# Nanobody variants against a bacterial amidohydrolase-related protein

The target was a bacterial amidohydrolase-related domain-containing protein.

Target sequence: MLPARAATRRIFDSHCHIIDHAFPIVPNQGYTPPHFPLDDYLGQTRPLGVVAGAIVSGSFHGFDQSYLKATLPKLGKSWVGVTQVPNDIPDAEIAQLADIGVRALRFNMFRGRIDSVDDLMTLAQRAHAAGRWHAEIYADAAALRPHVDRLAKLPQIVIDHLGMTEAGLPVVLDLVAAGAKIKATGFGRVKMDVPKALERIAAKSPDALVFGTDLPSTRAQRPFQPDDIALVERVLGPELAQKAFWDNGLALYRVPVTAG

Starting nanobody, numbered sequentially along the chain: QVQLQESGGGLVQPGGSLRLSCAASGYDDQLNAMNWVRQAPGEGREWVSGISLITGSIYYADSVKGRFTIARDNVKNTLYLLMDSLKSDDTAVYYCARSVWMGRQVEFFEYWGQGTQVTVSS

In silico complex, binder last:
């Protein structure tokens, strides 16, 4: 029997926030998130086997990328960024962000803040052409129902946090059938049967789920716990869990991780 | 820069077999999928099969599933399409193409070979 360290799983964390108050932080509806810098994140996640991942901008970052520009070089090529940008960002700025490791843009459309699917489609298409970015959508997936056919025409979309609601699960499954990836994240923030959603999504496509911690779980009623990792293992079994923890994230974010 | 060159096409009778090859050169570590695409006379391009260069996951269009096999030789950097039980409606120019992700949306594929003709005729 090998030592426990030889059996340690490797995790690509598809969704985490680095919240460093030395960089611009924008209050959202009166909320300012607590300080959660890179070292705190690594201290919590390294023992869990996290060795690669995507650092995602939250609403509290606004359109600032300065924290990403500072953080990504410290982490190397196993880590990428996901940012938020204004609709009128120049293509050259998208290309420059791609050069430093940004791979996607995030649209915060939760709680019915779907301003314009036209604007989302236009910006996502420009970002793909300029930076090979994909689009990540934070929304109640039930609200995406009238837009499924349009969204499916994007080269790659990702739905955050299992699509947030039980009512949204059928829409999530339709998007998966069209090639979308689904972040298995935020289990304590969604209103749905998480084990059932994981099983249904993986059955629709074994390549669809990408696990993440959603650390530091800002505003989540139940924060991320290591037991969320165990849940994924139990529900999916070893082969599909390996895909959700590792393979699918590497393919989506284009991260070539080699053994040291 | 990425370059792709297909070969192995030809004339074959229905029920026959062919093996297509795609020799790849150049490197782009952001293009994580290789694909076969075909175009029949007077029709649009139809995605046939793809393989992830990261995970090895393989997908097939329903029209070819069970009859075609995609494979890759990492040493020779060559993609293959093994075509069995060929039908007349498999007649097309077959292209090798590179893309960022596994997907069926050929308009987003970034590099294309020149194609190789497959004709299935009795």
């Amino acid at each position: 029997m090998l030592p426990a360290r030889a059996a340690t799983r490797r995790i690509f964390d598809s969704h985490c926030h680095i919240i460093d108050h030395a960089f611009p932080i924008v209050p959202n509806q009166g909320y300012t998130p607590p300080h959660f810098p890179l070292d705190d994140y690594l201290g919590q996640t390294r023992p869990l086997g996290v060795v690669a991942g995507a650092i995602v901008s939250g609403s509290f970052h606004g359109f600032d990328q300065s924290y990403l520009k500072a953080t990504l070089p410290k982490l190397g090529k196993s880590w990428v960024g996901v940012t938020q940008v204004p609709n009128d960002i120049p293509d050259a700025e998208i290309a420059q962000l791609a050069d430093i490791g940004v791979r996607a843009l995030r649209f915060n459309m939760f709680r019915g803040r779907i301003d314009s699917v036209d604007d989302l489609m236009t910006l996502a298409q420009r970002a793909h052409a300029a930076g090979r970015w994909h689009a990540e959508i934070y929304a109640d997936a039930a609200a995406l129902r009238p837009h499924v056919d349009r969204l499916a025409k994007l080269p790659q979309i990702v739905i955050d946090h299992l699509g947030m609601t039980e009512a949204g699960l059928p829409v999530v499954l339709d998007l998966v059938a069209a090639g979308a990836k689904i972040k298995a994240t935020g289990f304590g923030r969604v209103k749905m049967d998480v084990p059932k959603a994981l099983e249904r999504i993986a059955a629709k496509s074994p390549d669809a789920l990408v696990f993440g911690t959603d650390l530091p779980s800002t505003r989540a009623q139940r924060p991320f716990q290591p037991d969320d990792i165990a849940l994924v293992e139990r529900v999916l079994g070893p082969e599909l869990a390996q895909k959700a923890f590792w393979d699918n994230g590497l393919a989506l974010y284009r991260v070539p991780v080699t053994a040291g | 820069q990425v370059q792709l060159q297909e070969s192995g096409g030809g004339l074959v009778q229905p029920g026959g077999s062919l093996r297509l090859s795609c020799a790849a050169s150049g490197y782009d570590d952001q293009l994580n999928a290789m694909n076969w695409v075909r175009q029949a006379p007077g029709e649009g391009r139809e995605w046939v099969s793809g393989i992830s260069l990261i995970t090895g996951s393989i997908y097939y269009a329903d029209s070819v599933k069970g009859r075609f096999t995609i494979a890759r030789d990492n040493v020779k950097n060559t993609l293959y399409l093994l075509m069995d039980s060929l039908k007349s409606d498999d007649t097309a120019v077959y292209y090798c193409a590179r893309s960022v992700w596994m997907g069926r949306q050929v308009e987003f594929f970034e590099y294309w070979g020149q194609g190789t003709q497959v004709t299935v005729s009795s």

All structures and binding outcomes here were computed rather than measured.

## Q30Y and N32Q

Pairing Q30Y with N32Q in CDR1 gave a much poorer predicted binder than the start. Q30 had hydrogen-bonded to the target's R254 and rested against R132 and R254, whereas tyrosine kept only the packing on R254. Position 32 lost its own contact with that arginine.

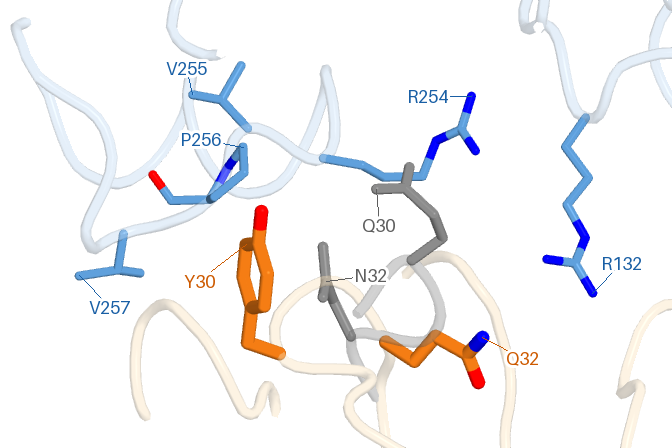
Q30Y and N32Q near target R132 and R254, with old side chains overlaid in gray, new ones in orange and target residues in blue. The close-ups each come from a single predicted structure, whose polar contacts are dashed; the discussion ignores those that don't recur across predictions.

## D29Y and V100P

With D29Y in CDR1 and V100P in CDR3, the design ranked far higher and became the running best. D29 had lacked a steady partner, but tyrosine lay along the target's R254, V255 and P256. Proline kept valine's contact with target R132 and gave up R254. Elsewhere, binder N32 and T55 gained hydrogen bonds while Y59 lost one. Covering the target loop with an aromatic ring plausibly helped, though neither mutation was tested alone.

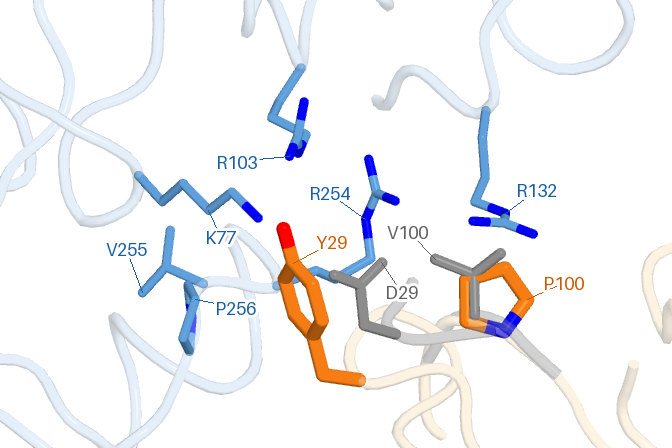
D29Y and V100P beside target R132, R254, V255 and P256.

## Y29W and I54K

The calculation strongly disfavored Y29W with I54K and could not place the binder reliably. In CDR2, I54 had packed against the target's A251, a small nonpolar contact that may suit a charged lysine poorly. The larger ring at position 29 could also have contributed.

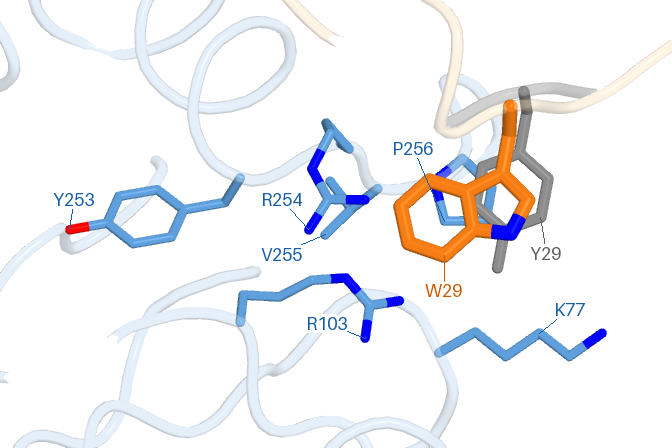
Y29W, overlaid on the earlier pose, near target R254, V255 and P256.

## P100N and E110D

The CDR3 mutations P100N and E110D ranked far below the running best, with no dependable binding pose. Both original residues had met the target's R132, proline by packing and glutamate through a salt bridge. Aspartate keeps the charge but has less reach, and replacing proline may have loosened the loop.

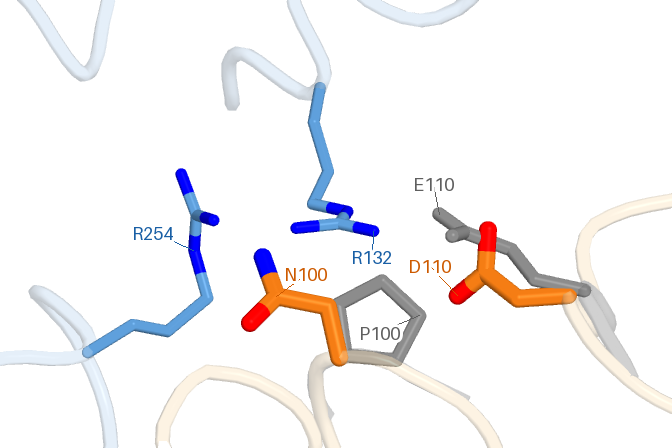
P100N and E110D, overlaid on the earlier pose, near target R132 and R254.

## Y29D and Q30N

Combining Y29D and Q30N produced a far poorer predicted binder, whose placement was uncertain. The variant removed the ring lying on target residues R254 to P256 and shortened the amide that had hydrogen-bonded to R254, probably weakening neighboring holds on the same loop.

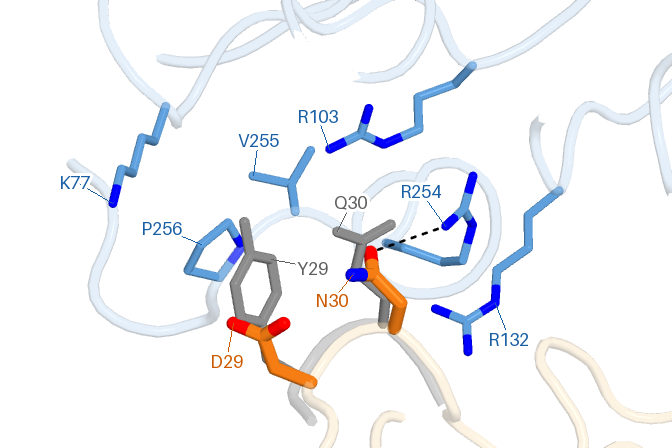
Y29D and Q30N beside target R132, R254, V255 and P256.

## T55L and W101L

T55L with W101L was heavily disfavored, and no convincing complex emerged. In CDR3, W101 had nestled among the target's H128, W133, H134, P155, Q156, L252 and R254, and hydrogen-bonded to the L252 backbone. Binder T55 had hydrogen-bonded to target D207. A leucine side chain can make neither bond and offers much less surface than tryptophan.

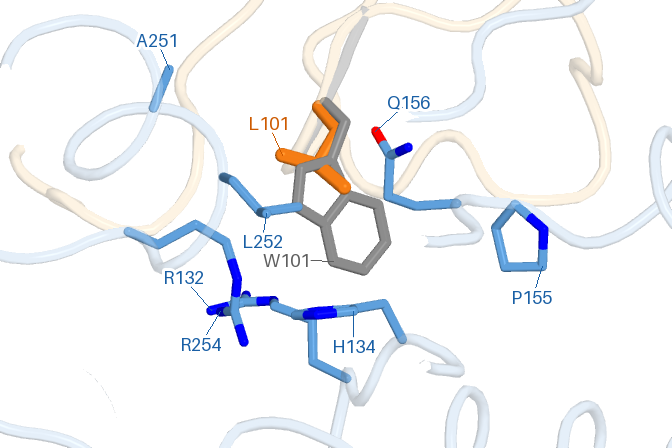
W101L, overlaid on the earlier pose, among target H134, P155, Q156 and L252.

## S52N and I58T

The CDR2 pair S52N and I58T ranked higher and joined D29Y and V100P in the running best. Where serine had made no steady contact, the longer asparagine hydrogen-bonded to the target's D207. Binder Y59 regained its bond to D207 and I54 picked up target D247, although D28 lost its salt bridge with target R132.

Position 58 had no steady partner before or after. The richer network around D207 therefore seemed the likelier explanation, but an indirect effect of I58T remained possible.

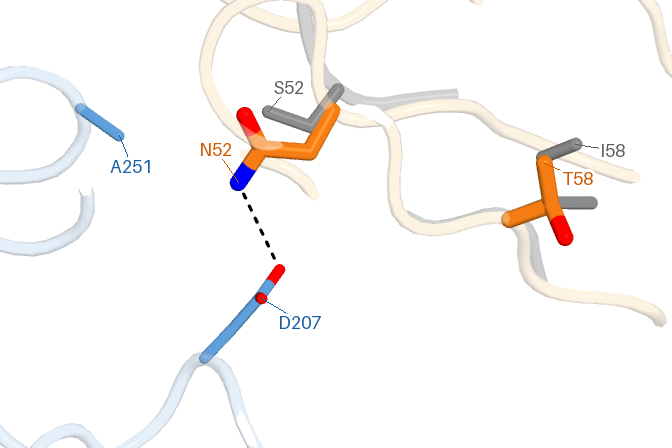
S52N and I58T with target D207 and A251.

## S57N and W101T

The variant carrying S57N and W101T ranked far lower than the new running best and could not be positioned with confidence. In CDR2, S57 had hydrogen-bonded to the target's D207 and K243, an arrangement that a longer side chain might upset. Threonine was probably too small to fill the space left by W101.

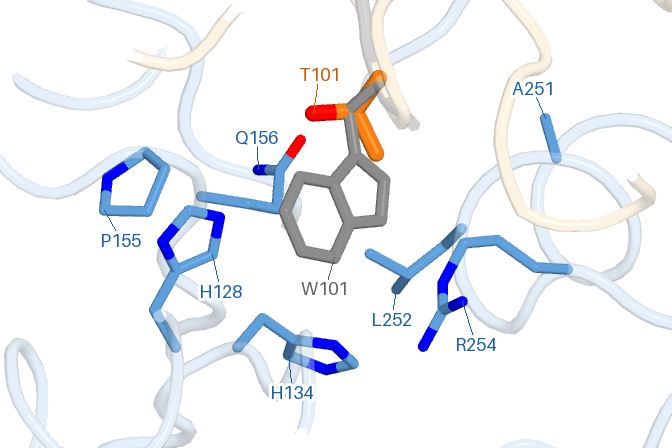
W101T, overlaid on the earlier pose, among target H128, H134, P155 and L252.

## Y29D and Q105K

Y29D together with Q105K made a poorer predicted binder. Aspartate only grazed the target's R254 and P256, where tyrosine had packed along the loop. In CDR3, Q105 had hydrogen-bonded to the backbone of target A152, K153 and L154. Lysine still lay against K153 but bonded only to A152. Glutamine's amide can both donate and accept hydrogen bonds, which may suit this stretch of backbone better.

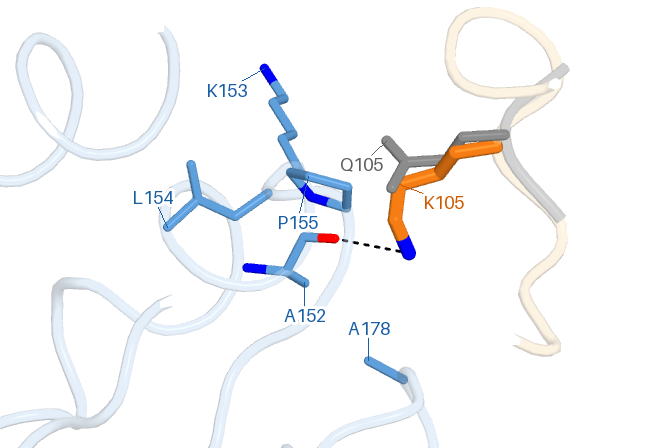
Q105K beside target A152, K153 and L154.

## N52T and F108V

The calculation sharply disfavored N52T plus F108V, leaving the pose unresolved. In CDR3, F108 had rested on the target's H128, L154 and P155, while N52 had bonded to target D207. Both replacements were shorter and may have failed to reach those partners.

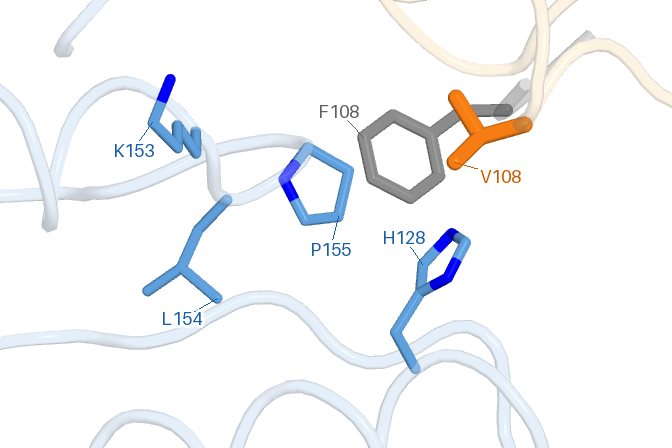
F108V, overlaid on the earlier pose, near target H128, L154 and P155.

## Q30N and Q105K

Q30N with Q105K ranked lower than the running best. Asparagine preserved the hydrogen bond to the target's R254 but lost the packing against it. Lysine again kept only the backbone bond to target A152, and binder W101 lost contact with target W133. Both variants containing Q105K thus fell behind, although each carried another mutation that also cost contacts.

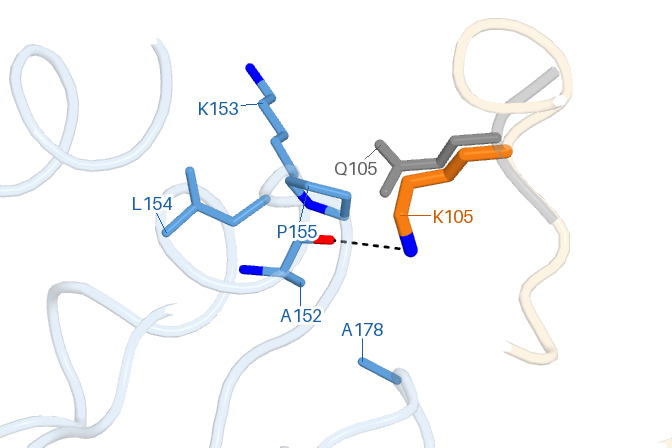
Q105K near target A152, K153, L154 and P155.

## N52H and T55Y

Introducing N52H and T55Y gave a much poorer predicted binder with no trustworthy pose. N52 and T55 had both hydrogen-bonded to the target's D207, and T55 had also packed against target D247. Histidine and tyrosine can form hydrogen bonds too, so bulk or geometry may have been the obstacle.

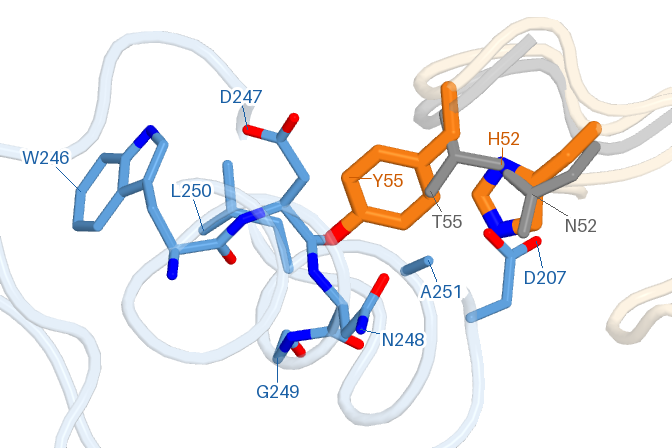
N52H and T55Y, overlaid on the earlier pose, near target D207 and D247.

## Q30H and W101M

With Q30H and W101M, the design ranked far lower and its placement was unreliable. Methionine is hydrophobic but lacks tryptophan's flat ring and a side-chain donor for the target's L252 backbone. Histidine may also have disturbed Q30's bond to target R254. Every replacement of W101 fared badly, though always alongside another mutation.

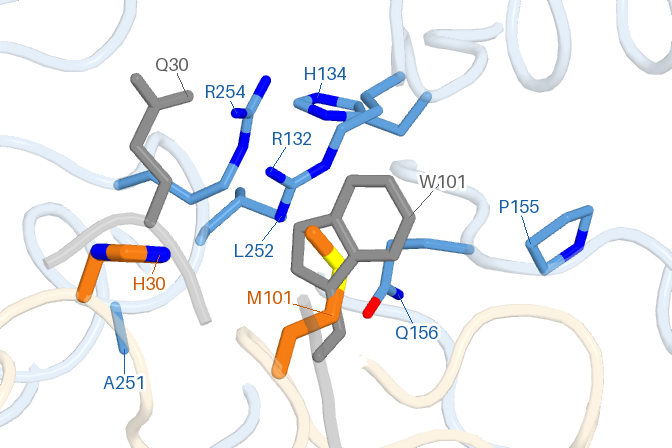
Q30H and W101M among target H134, P155, L252 and R254.

## D28W and N32G

The CDR1 pair D28W and N32G was strongly disfavored, and its binding geometry remained unclear. D28 had only brushed the target's R132, so its contacts explained little. N32 had hydrogen-bonded to the backbone of target A251, and glycine may have both removed that bond and made the loop floppier.

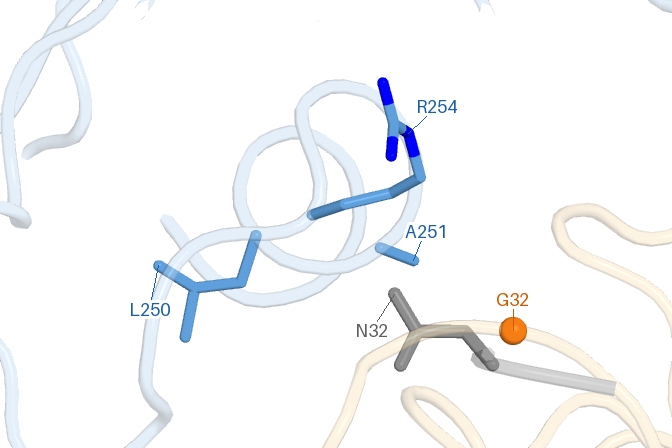
N32G, overlaid on the earlier pose, near target L250, A251 and R254.

## Y29W and E110W

Y29W combined with E110W ranked far below the running best. W29 covered the same target residues as tyrosine had. W110 packed against the target's R132 in place of glutamate's salt bridge, and binder P100 lost its contact with that arginine. The missing charge pair seemed the more likely cause, although both variants with Y29W did poorly.

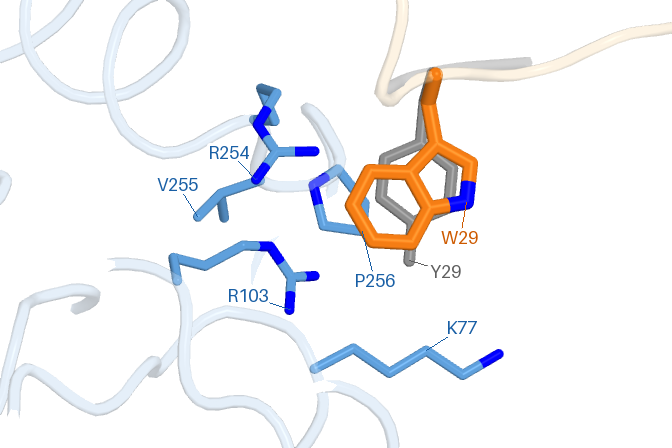
Y29W beside target R254, V255 and P256.

## Q30Y and N32I

Q30Y with N32I yielded a far poorer predicted binder. Tyrosine traded the hydrogen bond to the target's R254 for one to R103, and packed against R103, R132 and R254. Isoleucine lost the bond to the target's A251 backbone, and binder P100 slipped off R132. The added packing apparently did not make up for those losses.

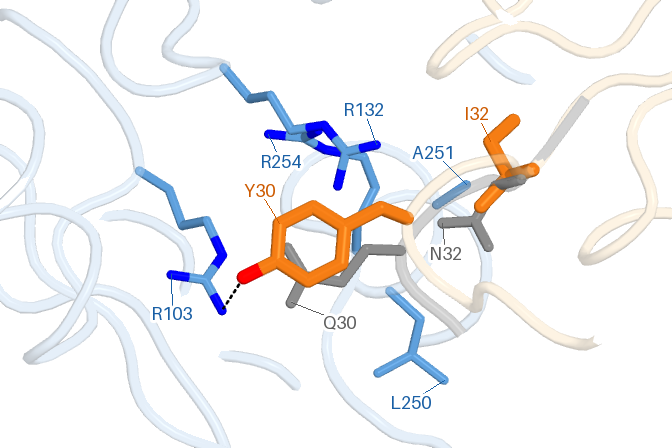
Q30Y and N32I near target R103, R132, A251 and R254.

## What this target wants from a binder

The best design overall carried D29Y, S52N, I58T and V100P. It ranked far above the start and had a confidently predicted interface.

Final sequence: QVQLQESGGGLVQPGGSLRLSCAASGYDYQLNAMNWVRQAPGEGREWVSGINLITGSTYYADSVKGRFTIARDNVKNTLYLLMDSLKSDDTAVYYCARSPWMGRQVEFFEYWGQGTQVTVSS

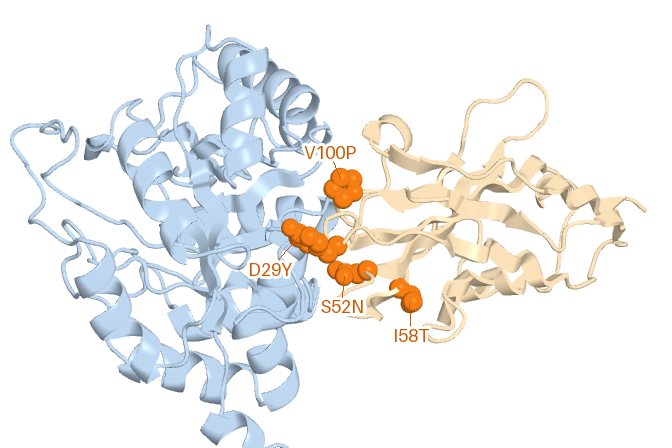
The final complex, with the target in pale blue, the binder in pale orange and the side chains from D29Y, S52N, I58T and V100P as orange spheres.

Because mutations came in pairs, preferences at single positions remain inferences. In CDR3, the predictions favored large aromatics, W101 and F108, against the target's H128 and P155. They also favored an amide, Q105, along the target backbone from A152 to L154, with P100 and a negatively charged E110 meeting target R132.

In CDR1, they favored Y29 on the target's R254 to P256 loop, with the amides Q30 and N32 bonding to target R254 and A251, respectively. In CDR2, they favored compact polar residues (N52, T55 and S57) joining Y59 around target D207, and a nonpolar I54 against target A251.

The calculation argued against shrinking the aromatic anchors, crowding the target's D207 with rings at binder positions 52 and 55, or trading well-placed hydrogen bonds and the E110 salt bridge for bulk.